A tyrosine stood out in the modelled binding site on the N-acetylmuramoyl-L-alanine amidase of a candidate division TA06 bacterium: it was the only residue there on a β-strand, the rest lying in loops and helices. The binder was a 124-residue nanobody (VHH), whose three binding loops are called CDR1, CDR2 and CDR3. All structures and changes in binding were computed, and none was checked by measurement.

Target sequence: MKTKWIKSPNCDERECECISMIVIHYTALSLSETIKRFKDKNSEASAHYIIDRDGSITQMVKDEKKAWHAGESEFEGKSHVNGFSIGIELVNWGPLRKKGGRFYTWKNDWSEPYDGETPVISKDGCWQPFSEEQYESLVQLMKTLLRRYPSITRERIKGHCDLCVPRGRKIDPGDAFDWGKVLGAVFT

Starting nanobody sequence: QVQLVESGGGLVQPGGSLRLSCAASGFSFSGYDMGWFRQDPGKEREFVAALTPFEYRTAYADSVKGRFTISRDNAKNTLYLQMNNPKPEDTAVYYCARLSDNYARSSGGRFDYWGQGTQVTVSS

In silico complex, binder last:
């Protein structure tokens, strides 16, 4: 598994040594824009891993350090999910808006044209699909993390949407993310 | 330097309306989650509403859902809270906040950046 290291300053010590969760995000930015954001101290945001459209993995925070990805969060009564989780960002626009016969990203007040893959349509909107290379790399990474951190169970692999406070504040990884595919492959 | 300045508070009658504003400066406003919180003396701050940057989605506390509306104007770097049909229990100091992916205890609260607050009083 090939992983590039680019250090983010946006990390600190975990209050507890037990890593017991994986949290899945989309970036709503390109890889380069995400790296720039996570290197900027003023953004106060980071993640452990970023997976680009081609499946390449960039690590920006060491596993034993706290990355700043979950914000106000709670899982099973325990607050501050950053403290016990690994944050993984998938390069993906997330939601798209349809206007006329075209789709648009959030950029420039939803006026930037979307030229990518055929969007996934759900009752909650239109979404950029994740690539097969991203799913393959995510599954490999998650298998490595589960071997390293056996406290991470199937039920402790969640999207940001599942743990944000209040619920509804964040929607990533969105309706295009195929949980069945990922969890099926990881736990076979 | 991140600054958040609330305005528009005051006295309002039950069933009336009031609009709060939050002028933001010192950061790229359109790229951040923003929220409104409120606090009674001697109590913890209570979540009121939040608004995401990219999806333009909103979330509300159950106590205000259907009565309050959060919105933003990215051209003016301003966050709003429209308070319709306020009730006496909505009386509080209202704070604008930039919502952080960092957990707030390292910076002295749930969110890293807060305004000074604006008092809203709903007559009983």
């Amino acid at each position: 598994m090939k992983t590039k290291w680019i250090k983010s300053p946006n990390c600190d010590e975990r209050e507890c040594e037990c890593i017991s969760m994986i949290v899945i995000h989309y970036t709503a930015l390109s890889l380069s824009e995400t790296i720039k954001r996570f290197k900027d101290k003023n953004s106060e945001a980071s993640a452990h891993y970023i997976i680009d459209r081609d499946g390449s993995i960039t690590q920006m925070v060491k596993d034993e350090k706290k990355a700043w990805h979950a914000g106000e969060s709670e899982f099973e009564g325990k607050s501050h999910v950053n403290g016990f989780s690994i944050g993984i960002e998938l390069v993906n626009w997330g939601p798209l808006r349809k206007k006329g016969g075209r789709f648009y990203t959030w950029k420039n007040d939803w006026s930037e044209p979307y030229d990518g893959e055929t969007p996934v349509i759900s009752k909650d909107g239109c979404w950029q699909p994740f690539s097969e290379e991203q799913y393959e790399s995510l599954v490999q990474l998650m298998k490595t993390l589960l071997r390293r951190y056996p406290s991470i169970t199937r039920e402790r692999i969640k999207g940001h949407c599942d743990l944000c406070v209040p619920r509804g504040r964040k929607i990533d990884p969105g309706d295009a993310f195929d949980w069945g595919k990922v969890l099926g492959a990881v736990f076979t | 330097q991140v600054q958040l300045v609330e305005s528009g508070g005051g006295l309002v009658q039950p069933g009336g309306s009031l609009r709060l504003s939050c002028a933001a400066s010192g950061f790229s406003f359109s790229g951040y989650d923003m929220g409104w919180f409120r606090q009674d003396p001697g109590k913890e701050r209570e979540f009121v509403a939040a608004l995401t940057p990219f999806e333009y989605r909103t979330a509300y506390a159950d106590s205000v859902k259907g009565r309050f509306t959060i919105s933003r104007d990215n051209a003016k770097n301003t966050l709003y809270l429209q308070m319709n049909n306020p009730k006496p229990e909505d009386t509080a100091v209202y704070y604008c906040a930039r919502l952080s992916d960092n957990y707030a205890r390292s910076s002295g609260g749930r969110f890293d950046y807060w305004g000074q607050g604006t008092q809203v009083t709903v007559s009983s």

Residues were numbered sequentially along each chain, not by an antibody scheme.

The first variant, Y103S, replaced a CDR3 tyrosine with serine. The starting design could not be placed reliably on the target, so the tyrosine had no assignable partners. All told, the variant was predicted to bind about as well as the start, and it was not kept. Its placement was also uncertain, leaving no contacts to interpret.

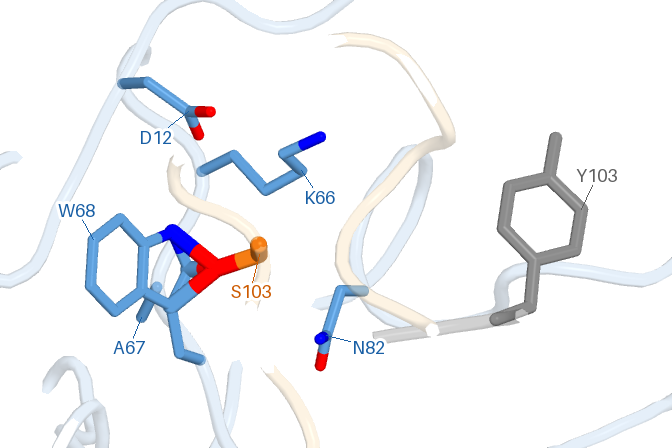
Y103S near target D12, K66, A67, W68 and N82, with the old binder laid onto the new pose, the old side chain gray, the new one orange and target residues blue. Throughout, dashed lines are the polar contacts of just the one model drawn; some don't hold up in repeat predictions, and the text doesn't count them.

Y32D+R98G+D101A added an acid to CDR1 and removed two charged side chains from CDR3, again at positions without known partners. According to the prediction, this variant bound worse than the starting design. No dependable binding geometry emerged, and the decline could not be traced to any one mutation.

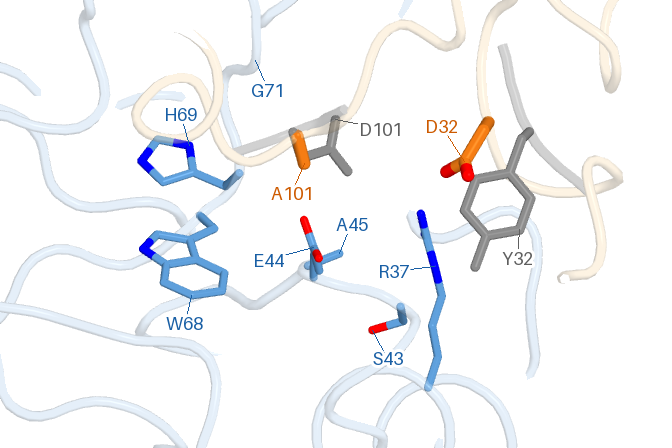
D101A and Y32D with target R37, S43, E44, A45, W68, H69 and G71.

Y32H exchanged the same CDR1 tyrosine, its contacts still undefined, for a smaller ring. The computed verdict on Y32H was improved binding, and it became the best design so far. The nanobody now had a well-defined position, with H32 resting against target S43. Histidine can donate or accept hydrogen bonds, and it may have suited this polar patch better than the longer tyrosine.

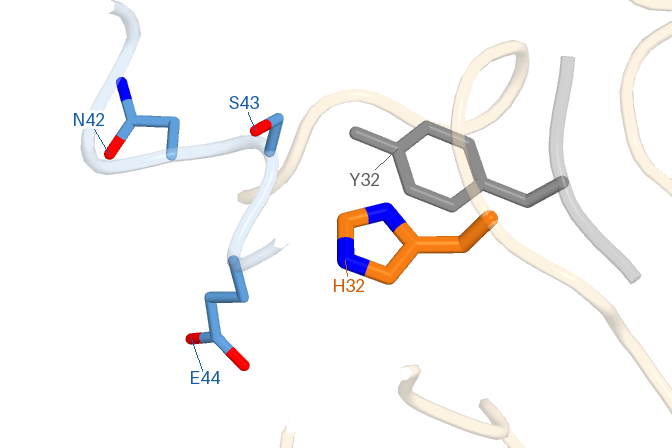
Y32H beside target N42, S43 and E44.

On the Y32H background, A59P altered a CDR2 alanine that lay against target R169. Benchmarked against the best design so far, the variant ranked far lower for predicted binding. The complex could no longer be modelled with confidence. Proline restricts the backbone and lacks an amide hydrogen, so it may have distorted the segment facing R169.

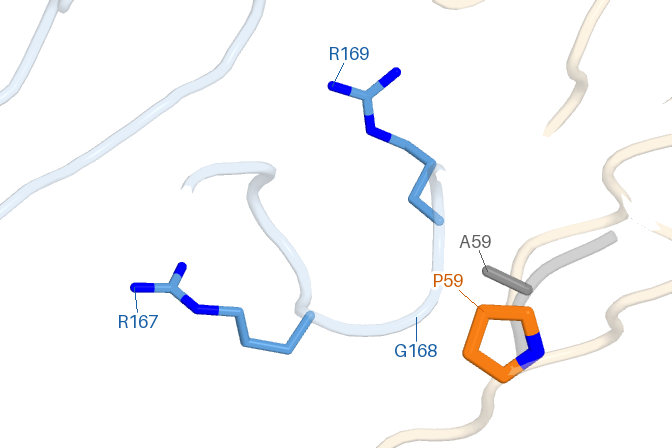
A59P beside target R167, G168 and R169.

F54D put an acid in place of a CDR2 phenylalanine that packed against target L29, R37 and W106. The likely effect, as computed, was much weaker binding. The variant had no settled orientation. Although aspartate could in principle pair with R37, it probably could not replace a ring covering the nonpolar surfaces of leucine and tryptophan.

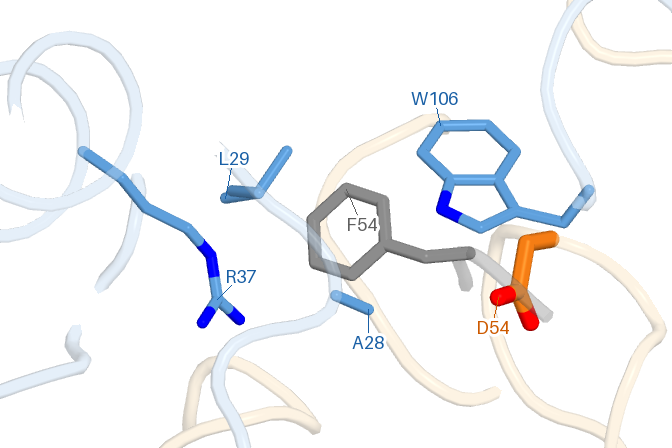
F54D, laid onto the earlier design's pose, with target A28, L29, R37 and W106.

E55V changed the neighbouring CDR2 glutamate, which hydrogen-bonded to target Y26 and lay against target P95, W106 and W110. All told, the variant was predicted to bind far more weakly. Its contacts could not be assigned. Valine is short and has no side-chain acceptor, which suggested that reaching the Y26 hydroxyl mattered more than adding hydrophobicity among these rings.

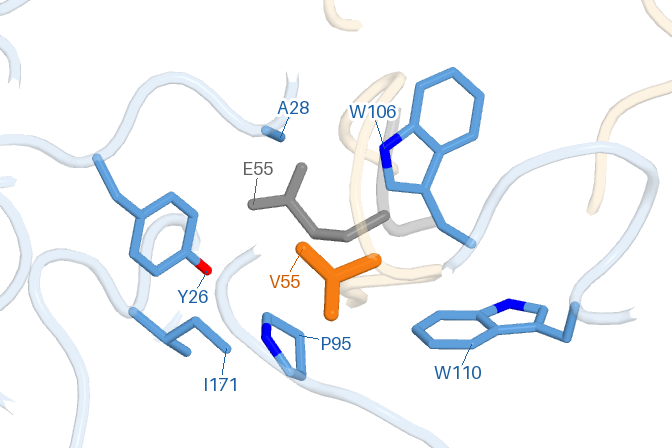
E55V, laid onto the earlier design's pose, with target Y26, A28, P95, W106, W110 and I171.

S100Y enlarged a CDR3 serine that only grazed target E44, G71 and E72. According to the prediction, the variant bound worse than the best design so far. No reliable interface remained. Light contact did not necessarily mean spare room, and the tyrosine may have been too bulky to fit between these target loops.

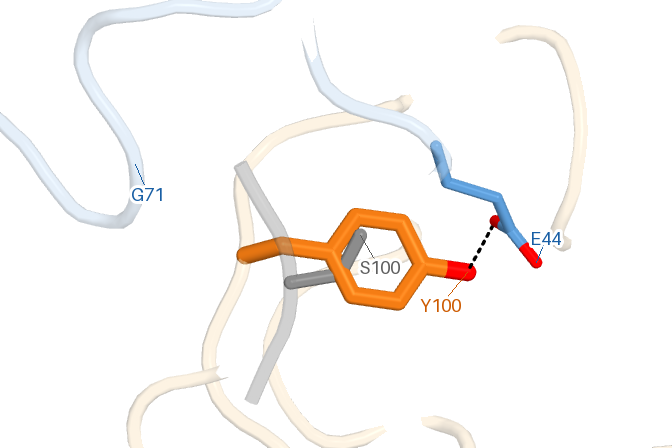
S100Y with target E44 and G71.

F54Q+Y56R+Y103R replaced three aromatic residues. In CDR2, F54 sat against target L29, R37 and W106 while Y56 brushed target D109 and W110; in CDR3, Y103 leaned on target E72 and H80. The predicted verdict was reduced binding. The variant's position was uncertain. Loss of the F54 ring was a plausible cause, consistent with F54D, but either arginine could also have contributed.

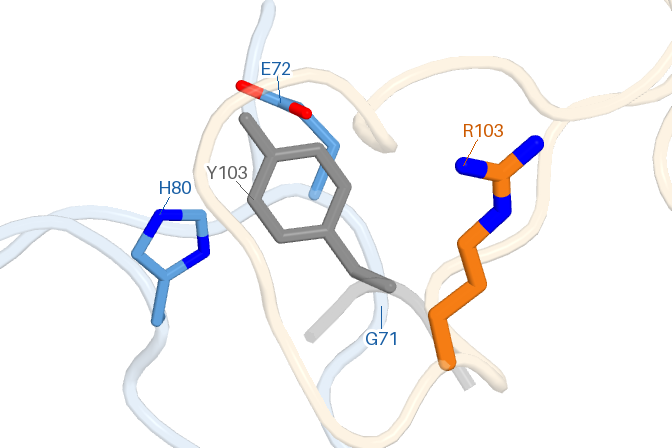
Y103R, laid onto the earlier design's pose, with target G71, E72 and H80.

N102D gave a negative charge to a CDR3 residue that packed against target W68. Benchmarked against the best design so far, it ranked lower for computed binding. The model gave no trustworthy arrangement of the two proteins. Because the side chain hardly changed shape, the likelier causes were loss of the amide donor or repulsion from nearby target acids such as E44.

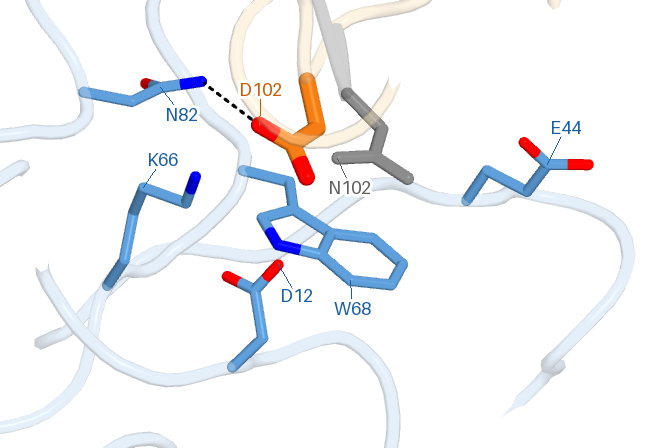
N102D with target D12, E44, K66, W68 and N82.

G31K introduced a long, basic side chain at a CDR1 glycine whose backbone hydrogen-bonded to target R37. The expected effect was weaker binding. The lysine's partners could not be established, but its bulk, or its positive charge near R37, may have disturbed the approach of CDR1.

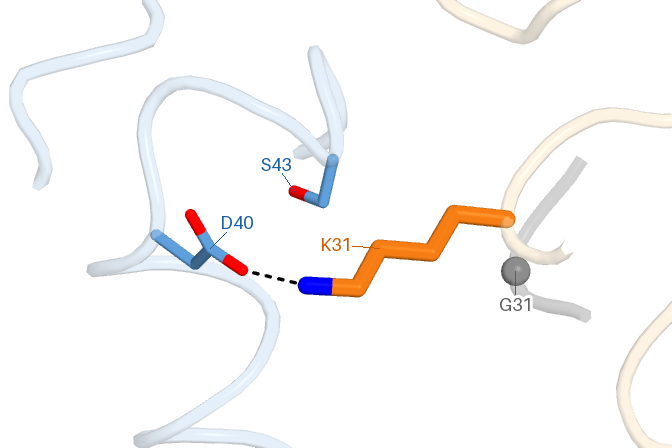
G31K with target D40 and S43.

P53Q replaced a CDR2 proline in marginal contact with target K170. All told, the variant bound more weakly in the model. It lacked a clear binding geometry. So slight a contact hardly explained the loss, and the proline may instead have shaped the loop presenting F54 and E55.

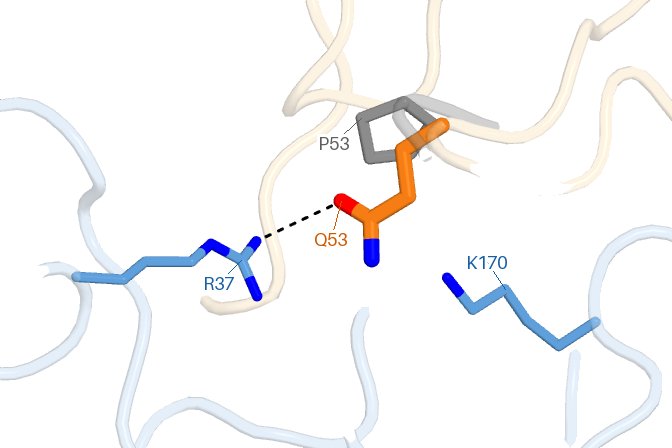
P53Q with target R37 and K170.

D33P+F54D+G108V altered all three loops. D33 in CDR1 formed salt bridges with target R169 and K170, F54 covered target L29, R37 and W106, and G108 in CDR3 just reached target H80. According to the prediction, the variant bound far worse than the best design so far. It could not be positioned with confidence. F54D alone had caused a large drop, so the costs of removing the salt bridges and enlarging the glycine remained unknown.

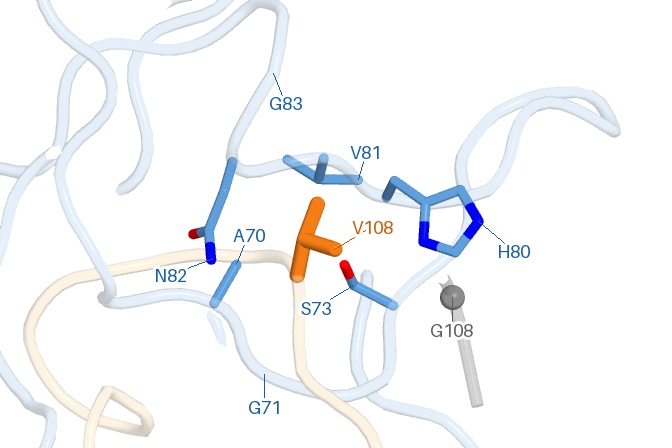
G108V, laid onto the earlier design's pose, with target A70, G71, S73, H80, V81, N82 and G83.

G31S added a small hydroxyl side chain to the CDR1 glycine whose backbone bonded to target R37. The computed verdict was essentially unchanged binding, and glycine was retained. S31 kept only a faint contact with R37, and binder E55 no longer packed against target W110. Set beside G31K, this suggested that the position tolerated a small residue and that the backbone hydrogen bond was dispensable.

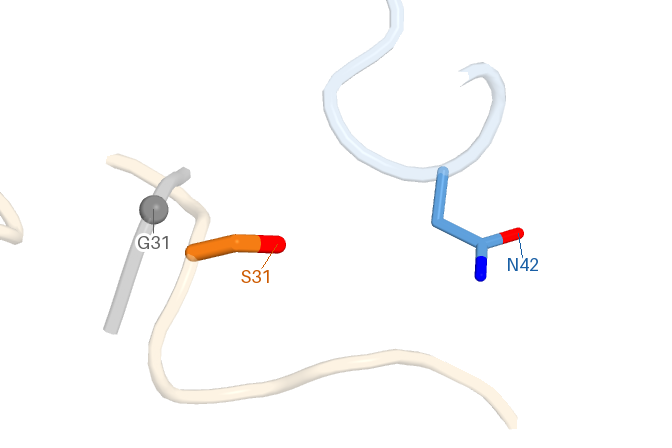
G31S beside target N42.

D101N neutralised a CDR3 aspartate that packed against target A45, W68 and H69, and whose backbone hydrogen-bonded to target N82 and the backbone of target G71. Benchmarked against the best design so far, the variant ranked far higher for predicted binding, and Y32H+D101N was carried forward. N101 kept both hydrogen bonds and the packing with A45 and W68, though not with H69, while binder E55 lost its packing with target W110. The contacts therefore did not explain the gain. A neutral amide was possibly easier to bury than a carboxylate, especially near target E44.

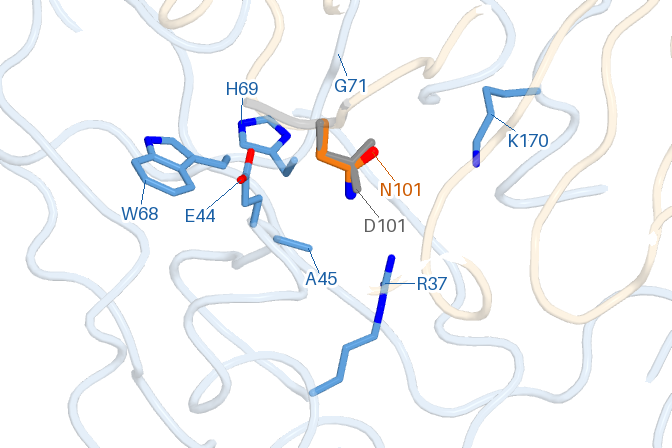
D101N with target R37, E44, A45, W68, H69, G71 and K170.

A50W+N101Q+R110K enlarged a CDR2 alanine lying against target R169, lengthened the new asparagine beside target A45 and W68, and replaced a CDR3 arginine that skimmed target E72. The likely effect, by prediction, was much weaker binding. W50 still met R169, and Q101 preserved the asparagine's contacts while adding packing with target H69 and a hydrogen bond to the target G71 backbone. K110 had no consistent partner. Crowding by either larger side chain was possible, but no mutation was isolated, and the added contacts evidently did not ensure a better design.

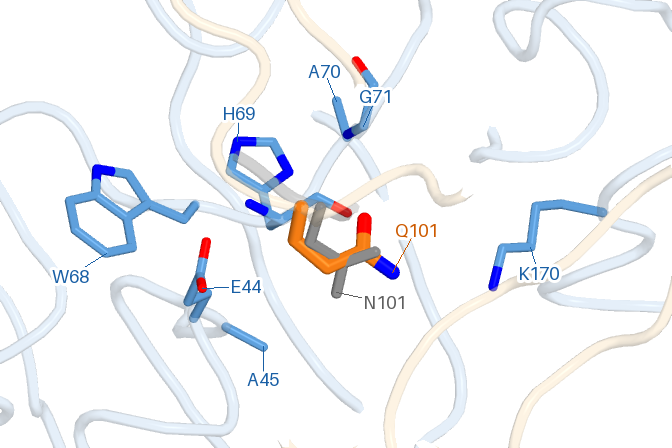
N101Q with target E44, A45, W68, H69, A70, G71 and K170.

A104S added a hydroxyl to a CDR3 alanine that lightly touched target K66 and H80. All told, the variant was predicted to bind much like the best design so far, and it was not adopted. S104 kept those glancing contacts and added another with target E15, as might be expected of a peripheral position.

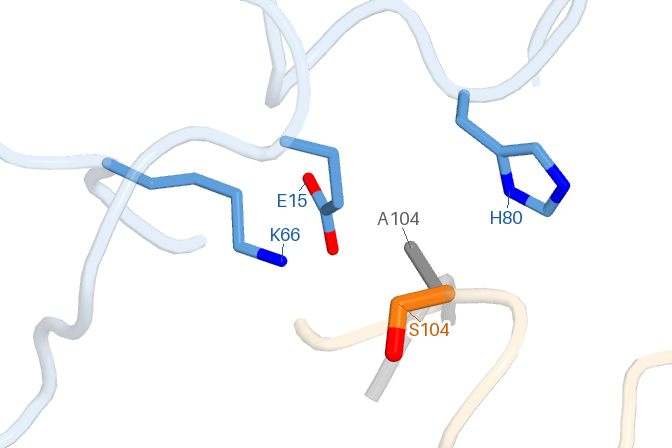
A104S with target E15, K66 and H80.

R57H+L99Y+Y103D changed a CDR2 arginine that lay against target I171, a CDR3 leucine that grazed target R169, and the CDR3 tyrosine then resting on target G71, E72 and H80. According to the prediction, the variant bound far better than the best design so far, and all three mutations were kept. H57 retained I171 and hydrogen-bonded to the target G168 backbone, Y99 packed against E72 and R169, and D103 preserved the tyrosine's contacts while hydrogen-bonding to H80. Binder E55 lost its packing with target W106, and binder N102 a hydrogen bond to target W68. The new hydrogen bonds, fuller packing and reduced positive charge near R169 could each have helped, but their shares could not be separated.

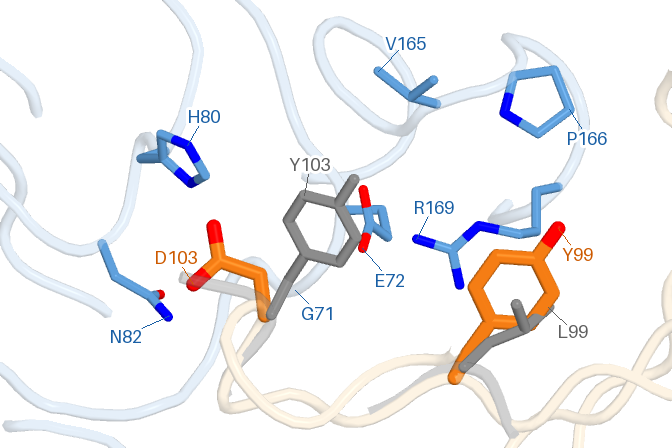
Y103D and L99Y with target G71, E72, H80, N82, V165, P166 and R169.

The best design overall was Y32H+R57H+L99Y+D101N+Y103D, which had a confidently modelled interface and was predicted to bind far better than the start.

Final nanobody sequence: QVQLVESGGGLVQPGGSLRLSCAASGFSFSGHDMGWFRQDPGKEREFVAALTPFEYHTAYADSVKGRFTISRDNAKNTLYLQMNNPKPEDTAVYYCARYSNNDARSSGGRFDYWGQGTQVTVSS

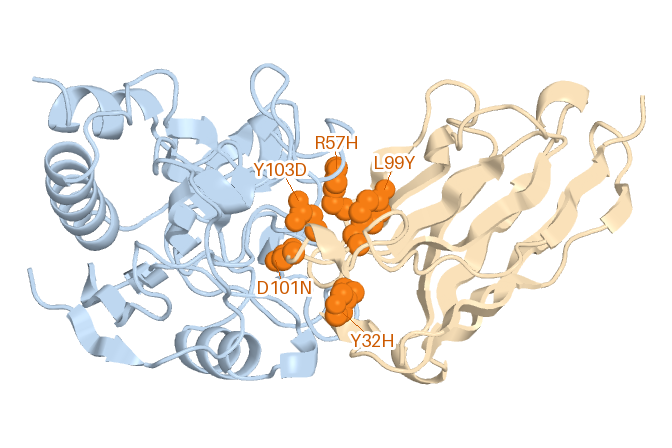
The whole final complex, with the target pale blue, the binder pale orange and the side chains that differ from the start as orange spheres.

Against this target, the predictions favored an interface shared among all three loops. In CDR2, they favored an aromatic ring at 54 against target A28, L29, R37 and W106, and a long hydrogen-bond acceptor at 55 for target Y26. In CDR1, histidine was preferred at 32, where it finally hydrogen-bonded to the target S43 backbone, while the acid at 33, never tested alone, paired with target R169 and K170. In CDR3, neutral asparagines were preferred to aspartates at 101 and 102 beside target W68, and serine to tyrosine at 100, which joined binder R98 and R105 in engaging target E44. H57, Y99 and D103 were favored as a set.

The predictions disfavored proline at 59, glutamine in place of proline at 53, an acid at 54, valine at 55, large side chains at 31 or 100, and the combination that enlarged 50 and 101. Serine at 31 or 104 made little difference. The favored binder thus covered the target's nonpolar patch with a ring, met its charged loops with opposite charges, and kept the residues next to target W68 compact and uncharged.